# Ranking nanobody variants against a DUF1830 protein

A loop phenylalanine marks this site on a DUF1830 domain-containing protein from Leptolyngbyaceae. Its aromatic ring meets CDR1 and CDR2 of the starting nanobody, while CDR3 reaches nearby strands and another loop.

Target sequence: MNSLSTSVRSALTFGLCCYVNSTPQVQIARIANIENWYFERVVFPGQRLLFEAPDNAHLEIHTGAIASAVLTDTIACSSLKVKSSEG

Starting nanobody: EVQLVESGGGLVQPGGSLTLSCAASGFTISGNFMAWYRQAPGKKRELVAGITVGDDIYYMDSVKGRFTISRDNAKNSVYLQMNSLRAEDTAVYYCATLYSGDDYYRRGTGAHFLWGQGTLVTVSS

Folding the sequences together gives this model.
Amino acid sequence: MNSLSTSVRSALTFGLCCYVNSTPQVQIARIANIENWYFERVVFPGQRLLFEAPDNAHLEIHTGAIASAVLTDTIACSSLKVKSSEG
Amino acid sequence: EVQLVESGGGLVQPGGSLTLSCAASGFTISGNFMAWYRQAPGKKRELVAGITVGDDIYYMDSVKGRFTISRDNAKNSVYLQMNSLRAEDTAVYYCATLYSGDDYYRRGTGAHFLWGQGTLVTVSS
């Protein structure tokens, strides 16, 4: 019996975030700083990406050039939270 | 060895149609973003269409409604159906993916573009 289990479904502290690829290049938006949790999405030019992420997640932006997609930005997901009009 | 090989280019009159094919080997397309780019003389290579692992599809504005990207996972191939072709569609067309290998997943480094050698499409009256 695991009576001292405090297993927290830590994924349940997620916030809704929005990122926009304002470049003419393909990007990969990737979160790799959360243990045992994987997030990776291709973001097309001009695309708005809506996603849920833990408050402490960092979104890596890898921007495609001709040879490779290289890391061009790392953004705290807390700064990408969608503003809500709900009181 | 990972490889992309395009075929299906050729000479076509304005308003005509072509189907481009891209055969992949050494990796499976079902697990990868796949795209068509094109490069006209004197211009930068530009993204024409893309399809994600989850089957989200992108088209550049000038080809929407005329071009269709699709994939056949059983043949490990991606296609670009091009209809209502115009002179400005003349270019070398490249199949591409962002291929990461083991280094991407273990080290968090960026993915590398893998390109085919290209197939020439000429739209001329």

All structures here are computed, and the binding outcomes come from those models, not from measurements. Residues are numbered sequentially along each chain, without an antibody scheme. Each round mutates the baseline, meaning the best design so far.

## Round 1: H112F and F113D

What do H112F and F113D do in CDR3?

Prediction: Binding is weaker. Binder H112 rests on target S68, while binder F113 lies along target G64 to S68 and forms a backbone-to-backbone hydrogen bond with A67. The variant has no reliable pose. Placing a charge against this uncharged stretch may be costly, but neither mutation is tested alone.

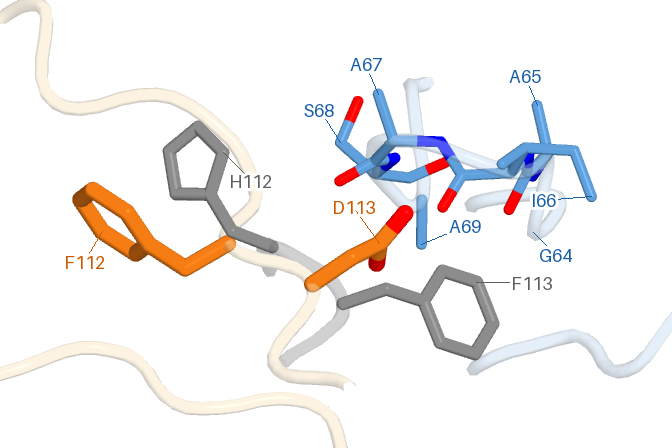
H112F and F113D overlaid on the earlier pose by target G64 to A69, with old side chains gray, new ones orange and target residues blue. In every panel, a dashed line is a polar contact in that particular model; some don't hold up in repeat predictions, and the text doesn't count them.

## Round 2: G108Y and F113I

How does CDR3 respond to G108Y with F113I?

Prediction: The predicted effect is negative. Binder G108 only grazes target R30, E60 and H62, whereas binder F113 lines the G64 to S68 stretch. The variant cannot be placed confidently, so the cost could come from adding one ring or removing the other.

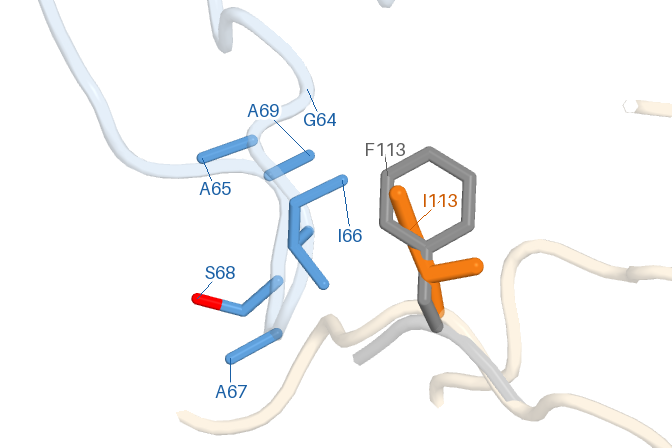
F113I overlaid on the earlier pose beside target G64 to A69.

## Round 3: F113I

What does F113I do alone?

Prediction: Affinity is lower. With isoleucine replacing the ring that covers target G64 to S68, the pose becomes uncertain. Hydrophobicity alone seems insufficient: a flat ring probably fits these mostly small residues better than a branched side chain does.

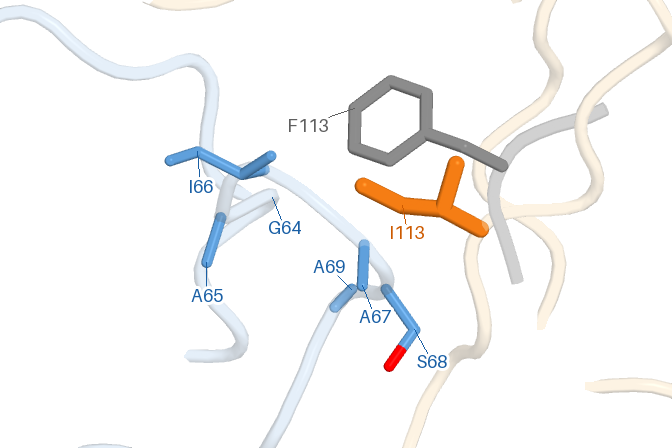
F113I beside target G64 to A69.

## Round 4: H112Y

How does the neighboring mutation H112Y fare?

Prediction: H112Y weakens predicted binding. The histidine packs against target S68, and no dependable pose emerges with tyrosine. The larger ring may fit poorly beside this loop.

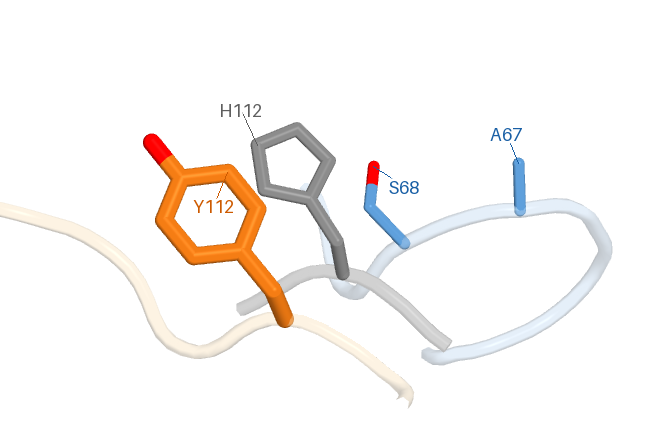
H112Y near target A67 and S68.

## Round 5: G50R

What follows from G50R in CDR2?

Prediction: Modelled affinity is lower. Binder G50 just brushes target F44, and the variant's placement is unresolved. Glycine may leave room for the target's ring that a long, charged arginine takes away.

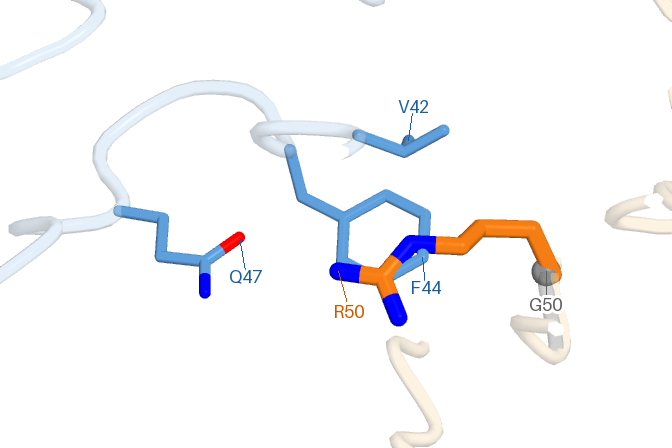
G50R overlaid on the earlier pose near target V42, F44 and Q47.

## Round 6: L98I and H112Y

What happens when L98I accompanies H112Y?

Prediction: The pair has a negative predicted effect. In the baseline's CDR3, L98 contacts target I28 and H112 contacts target S68; the variant gives no trustworthy pose. H112Y is already unfavorable alone, so the contribution of L98I is unknown.

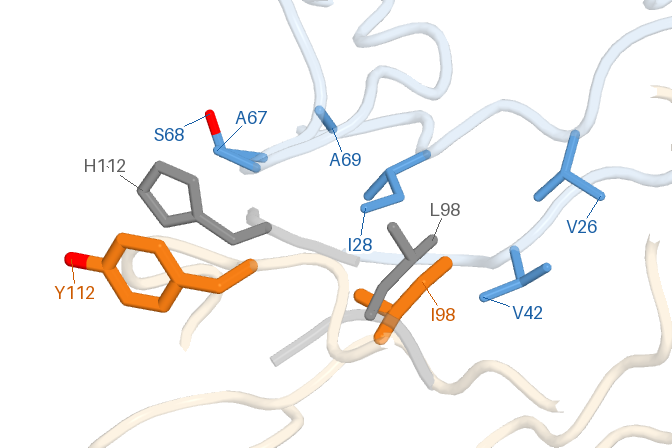
L98I and H112Y with target residues including I28 and S68.

## Round 7: D56Y and Y104D

What is the net result of D56Y in CDR2 and Y104D in CDR3?

Prediction: Affinity is about the same. Binder D56 hardly reaches target F44, but Y56 packs against F44 and Q47 and hydrogen-bonds to the backbone of target P45. Meanwhile, Y104D gives up packing on target R30 and E40 and a hydrogen bond to E40.

Elsewhere, binder L47 gains target F44, while binder F33 and F113 lose target V26 and S68, respectively. Gains and losses may cancel, and neither mutation is kept.

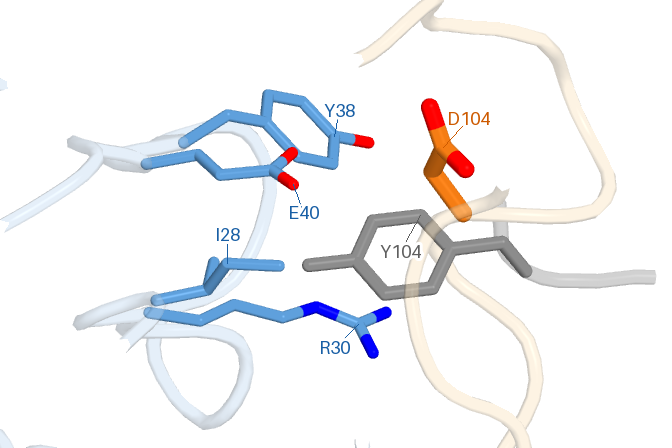
Y104D near target I28, R30, Y38 and E40.

## Round 8: I51M and T109N

Where do I51M and T109N leave the design?

Prediction: Binding is essentially unchanged. Binder position 51 skims target F44 with either side chain, and T109N loses only a glancing contact with target H62. Both positions seem peripheral, and the baseline stays.

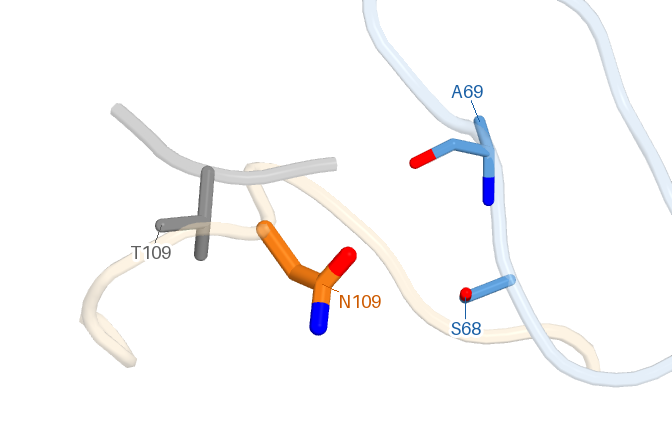
T109N near target S68 and A69.

## Round 9: I57F

What effect does I57F have in CDR2?

Prediction: The effect is roughly neutral. Neither side chain holds a steady contact with the target, so the new ring presumably has nothing to pack against. It is not carried forward.

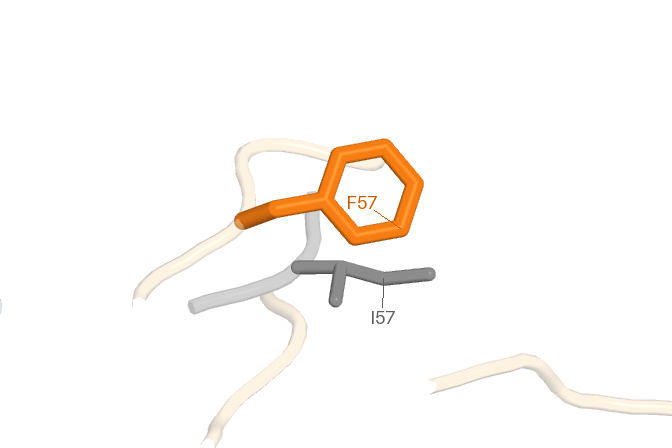
I57F, with no target residue close enough to draw.

## Round 10: G50Q and F113Y

How do G50Q and F113Y compare with the baseline?

Prediction: Together they weaken predicted binding. Binder G50 borders target F44, and binder F113 follows target G64 to S68. Glutamine might crowd the first site, or tyrosine's hydroxyl might suit the second poorly, but there is no reliable pose to examine.

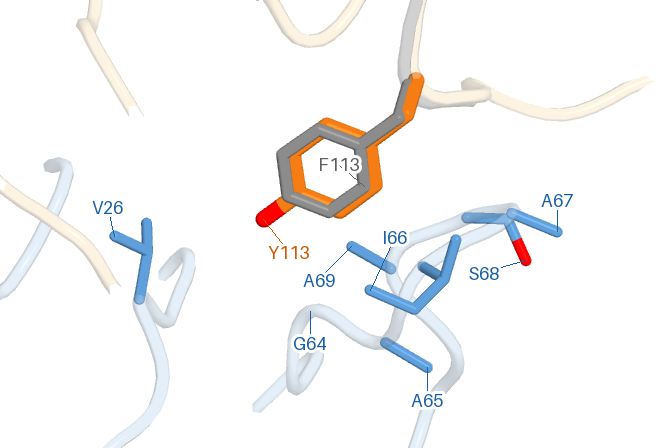
F113Y overlaid on the earlier pose near target V26 and G64 to A69.

## Round 11: T52V and V53Y

What comes of the adjacent CDR2 mutations T52V and V53Y?

Prediction: Affinity is far higher, and both mutations enter the baseline. Binder T52 packs against target F44, whereas V52 also reaches target V42. Binder V53 has no steady contact, but Y53 lies against target R41 and V42 and hydrogen-bonds to the V42 backbone.

Binder D56 also gains a salt bridge with target R41, although binder Y104 and Y105 stop packing on target E40 and Y38, respectively. Valine plausibly suits the nonpolar patch while tyrosine extends the interface along the strand, but the credit belongs to the pair.

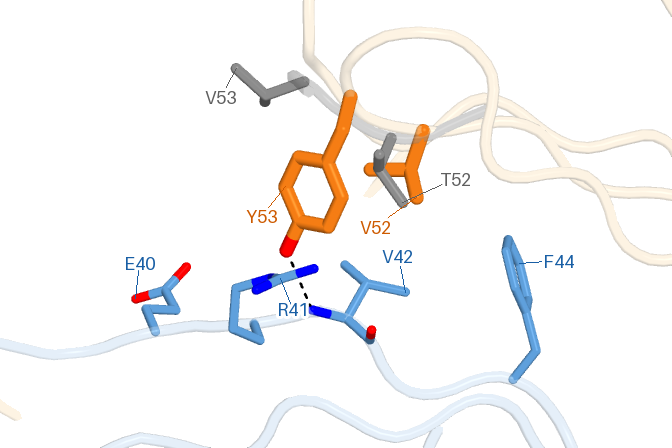
T52V and V53Y beside target E40, R41, V42 and F44.

## Round 12: Y58W and F113L

How does this baseline take Y58W with F113L?

Prediction: Binding is much weaker. Binder Y58 rests on target F44 and P45, and binder F113 on target G64 to S68. Altering both leaves no convincing pose. Tryptophan may be too bulky, or leucine a poor substitute for a ring.

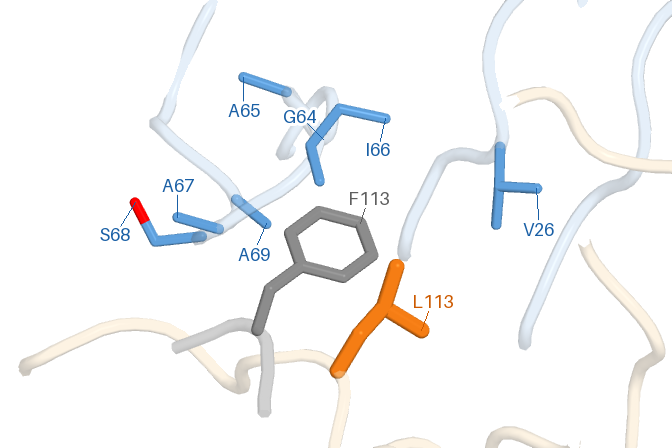
F113L near target V26 and G64 to A69.

## Round 13: I51V and G108Y

What results from pairing I51V with G108Y?

Prediction: The effect is positive, and both mutations are carried forward. Binder position 51 still only brushes target F44. Where binder G108 grazes target R30, Y108 packs against target I28, E40 and V42, with a backbone hydrogen bond to E40, and the pose shifts.

Covering these strands is the likelier source of the gain, though I51V is not separated out. The result also fits F113I being the liability in round 2.

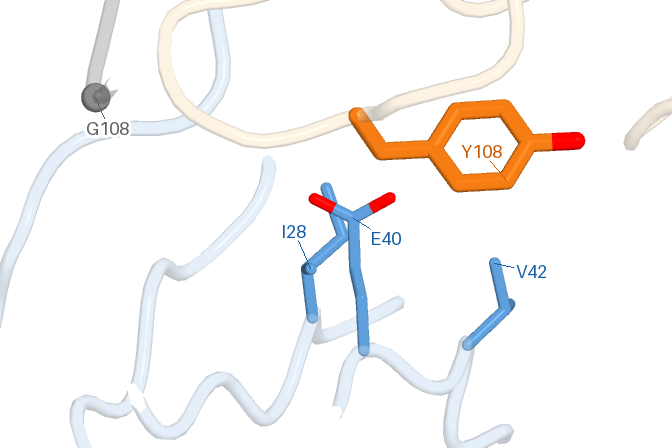
G108Y near target I28, E40 and V42, with the old binder overlaid on the new pose.

## Round 14: Y108M and F113I

What do Y108M and F113I do together?

Prediction: Modelled affinity is far lower. The binder loses the ring on target I28, E40 and V42 as well as the ring along target G64 to S68, and its placement becomes uncertain. F113I is unfavorable alone in round 3, so the share due to methionine is unclear.

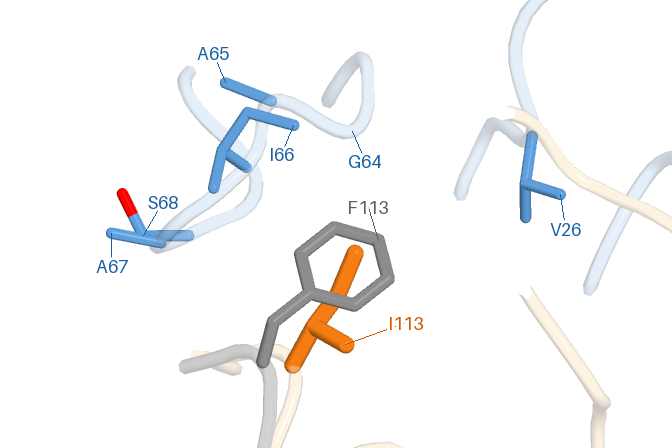
F113I near target V26 and G64 to S68.

## Round 15: G50Y and A111Y

How do two added tyrosines, G50Y and A111Y, fare?

Prediction: The effect is strongly negative. Binder G50 sits at the edge of target F44, and binder A111 shares a backbone hydrogen bond with target A69. No dependable pose remains. Crowding at binder position 50 would agree with rounds 5 and 10, but this pair alone cannot establish it.

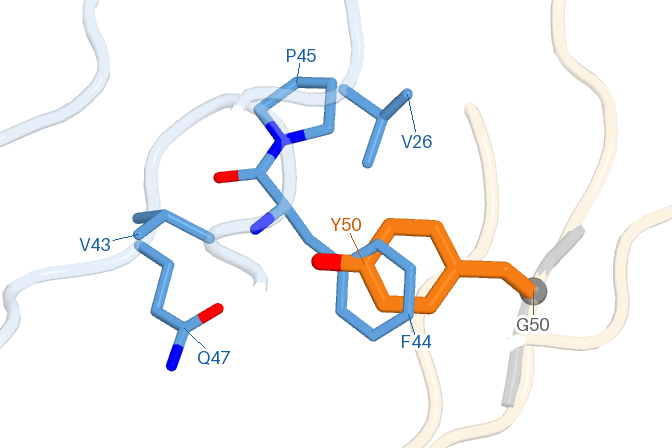
G50Y overlaid on the earlier pose near target F44, P45 and Q47.

## Round 16: V52W and Y53E

What happens to predicted binding with V52W and Y53E?

Prediction: It becomes far weaker. Binder V52 and Y53 together cover target R41, V42 and F44, and the variant cannot be positioned with confidence. Tryptophan may overfill valine's space, while glutamate may fail to replace the ring's packing despite the nearby arginine.

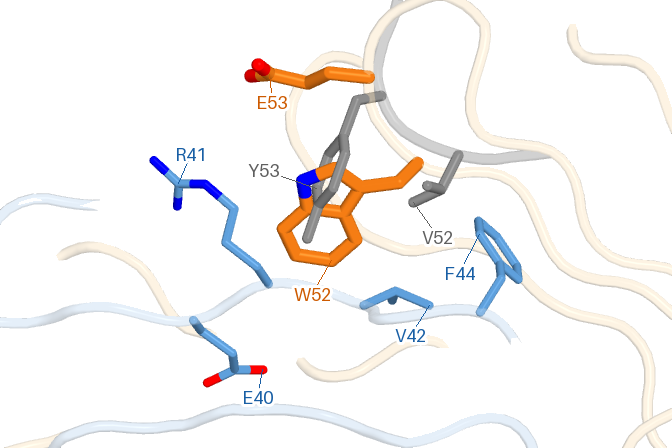
V52W and Y53E beside target E40, R41, V42 and F44.

## Round 17: A111Y

What does A111Y do by itself?

Prediction: Binding is stronger, and A111Y joins the baseline. Binder Y111 keeps alanine's backbone hydrogen bond with target A69 and, as the pose shifts, adds packing against target I28, R30, E40 and H62 and a hydrogen bond to E40. A ring with a polar tip seems suited to this mixed surface. The loss in round 15 therefore points to G50Y, alone or in combination.

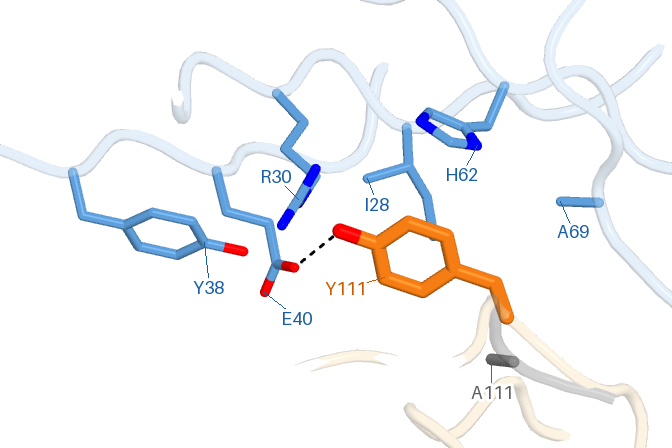
A111Y among target I28, R30, Y38, E40, H62 and A69.

## The best design and what the target wants

The best design comes from round 17 and carries I51V, T52V, V53Y, G108Y and A111Y. Its predicted affinity is far higher than the starting design's, and its interface is modelled confidently.

Final nanobody: EVQLVESGGGLVQPGGSLTLSCAASGFTISGNFMAWYRQAPGKKRELVAGVVYGDDIYYMDSVKGRFTISRDNAKNSVYLQMNSLRAEDTAVYYCATLYSGDDYYRRYTGYHFLWGQGTLVTVSS

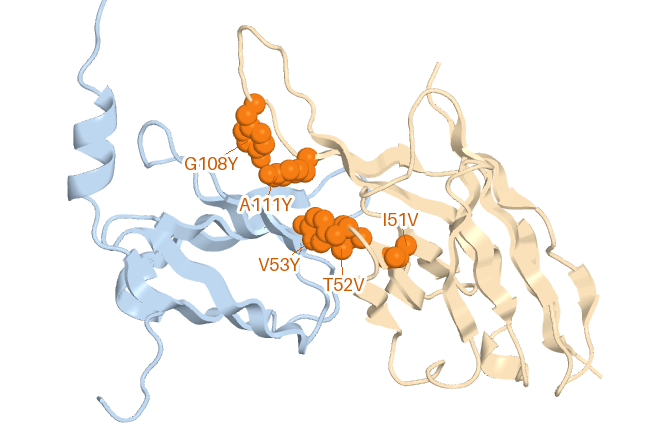
The final complex, with the target pale blue, the binder pale orange and side chains that differ from the start as orange spheres.

Around target V42, F44 and P45, the predictions favor nonpolar and aromatic packing from binder F33, L47, V52 and Y58, with Y53 reaching target R41 and the V42 backbone.

On the strand surface around target I28 and E40, they favor binder L98 and a tyrosine that can both pack and hydrogen-bond. Binder Y111 fills that role in the final pose, where Y108 is no longer among the main contacts.

Along target G64 to A69, they favor phenylalanine at binder position 113 and hydrogen bonds to the target's backbone: from binder Y111 to A69, F113 to A67 and W115 to I66.

The predictions argue against enlarging binder G50 or replacing H112 or F113. Every variant doing so ranks lower, although only G50R, H112Y and F113I are tested alone. An added ring appears useful where it has both room and a target surface to meet.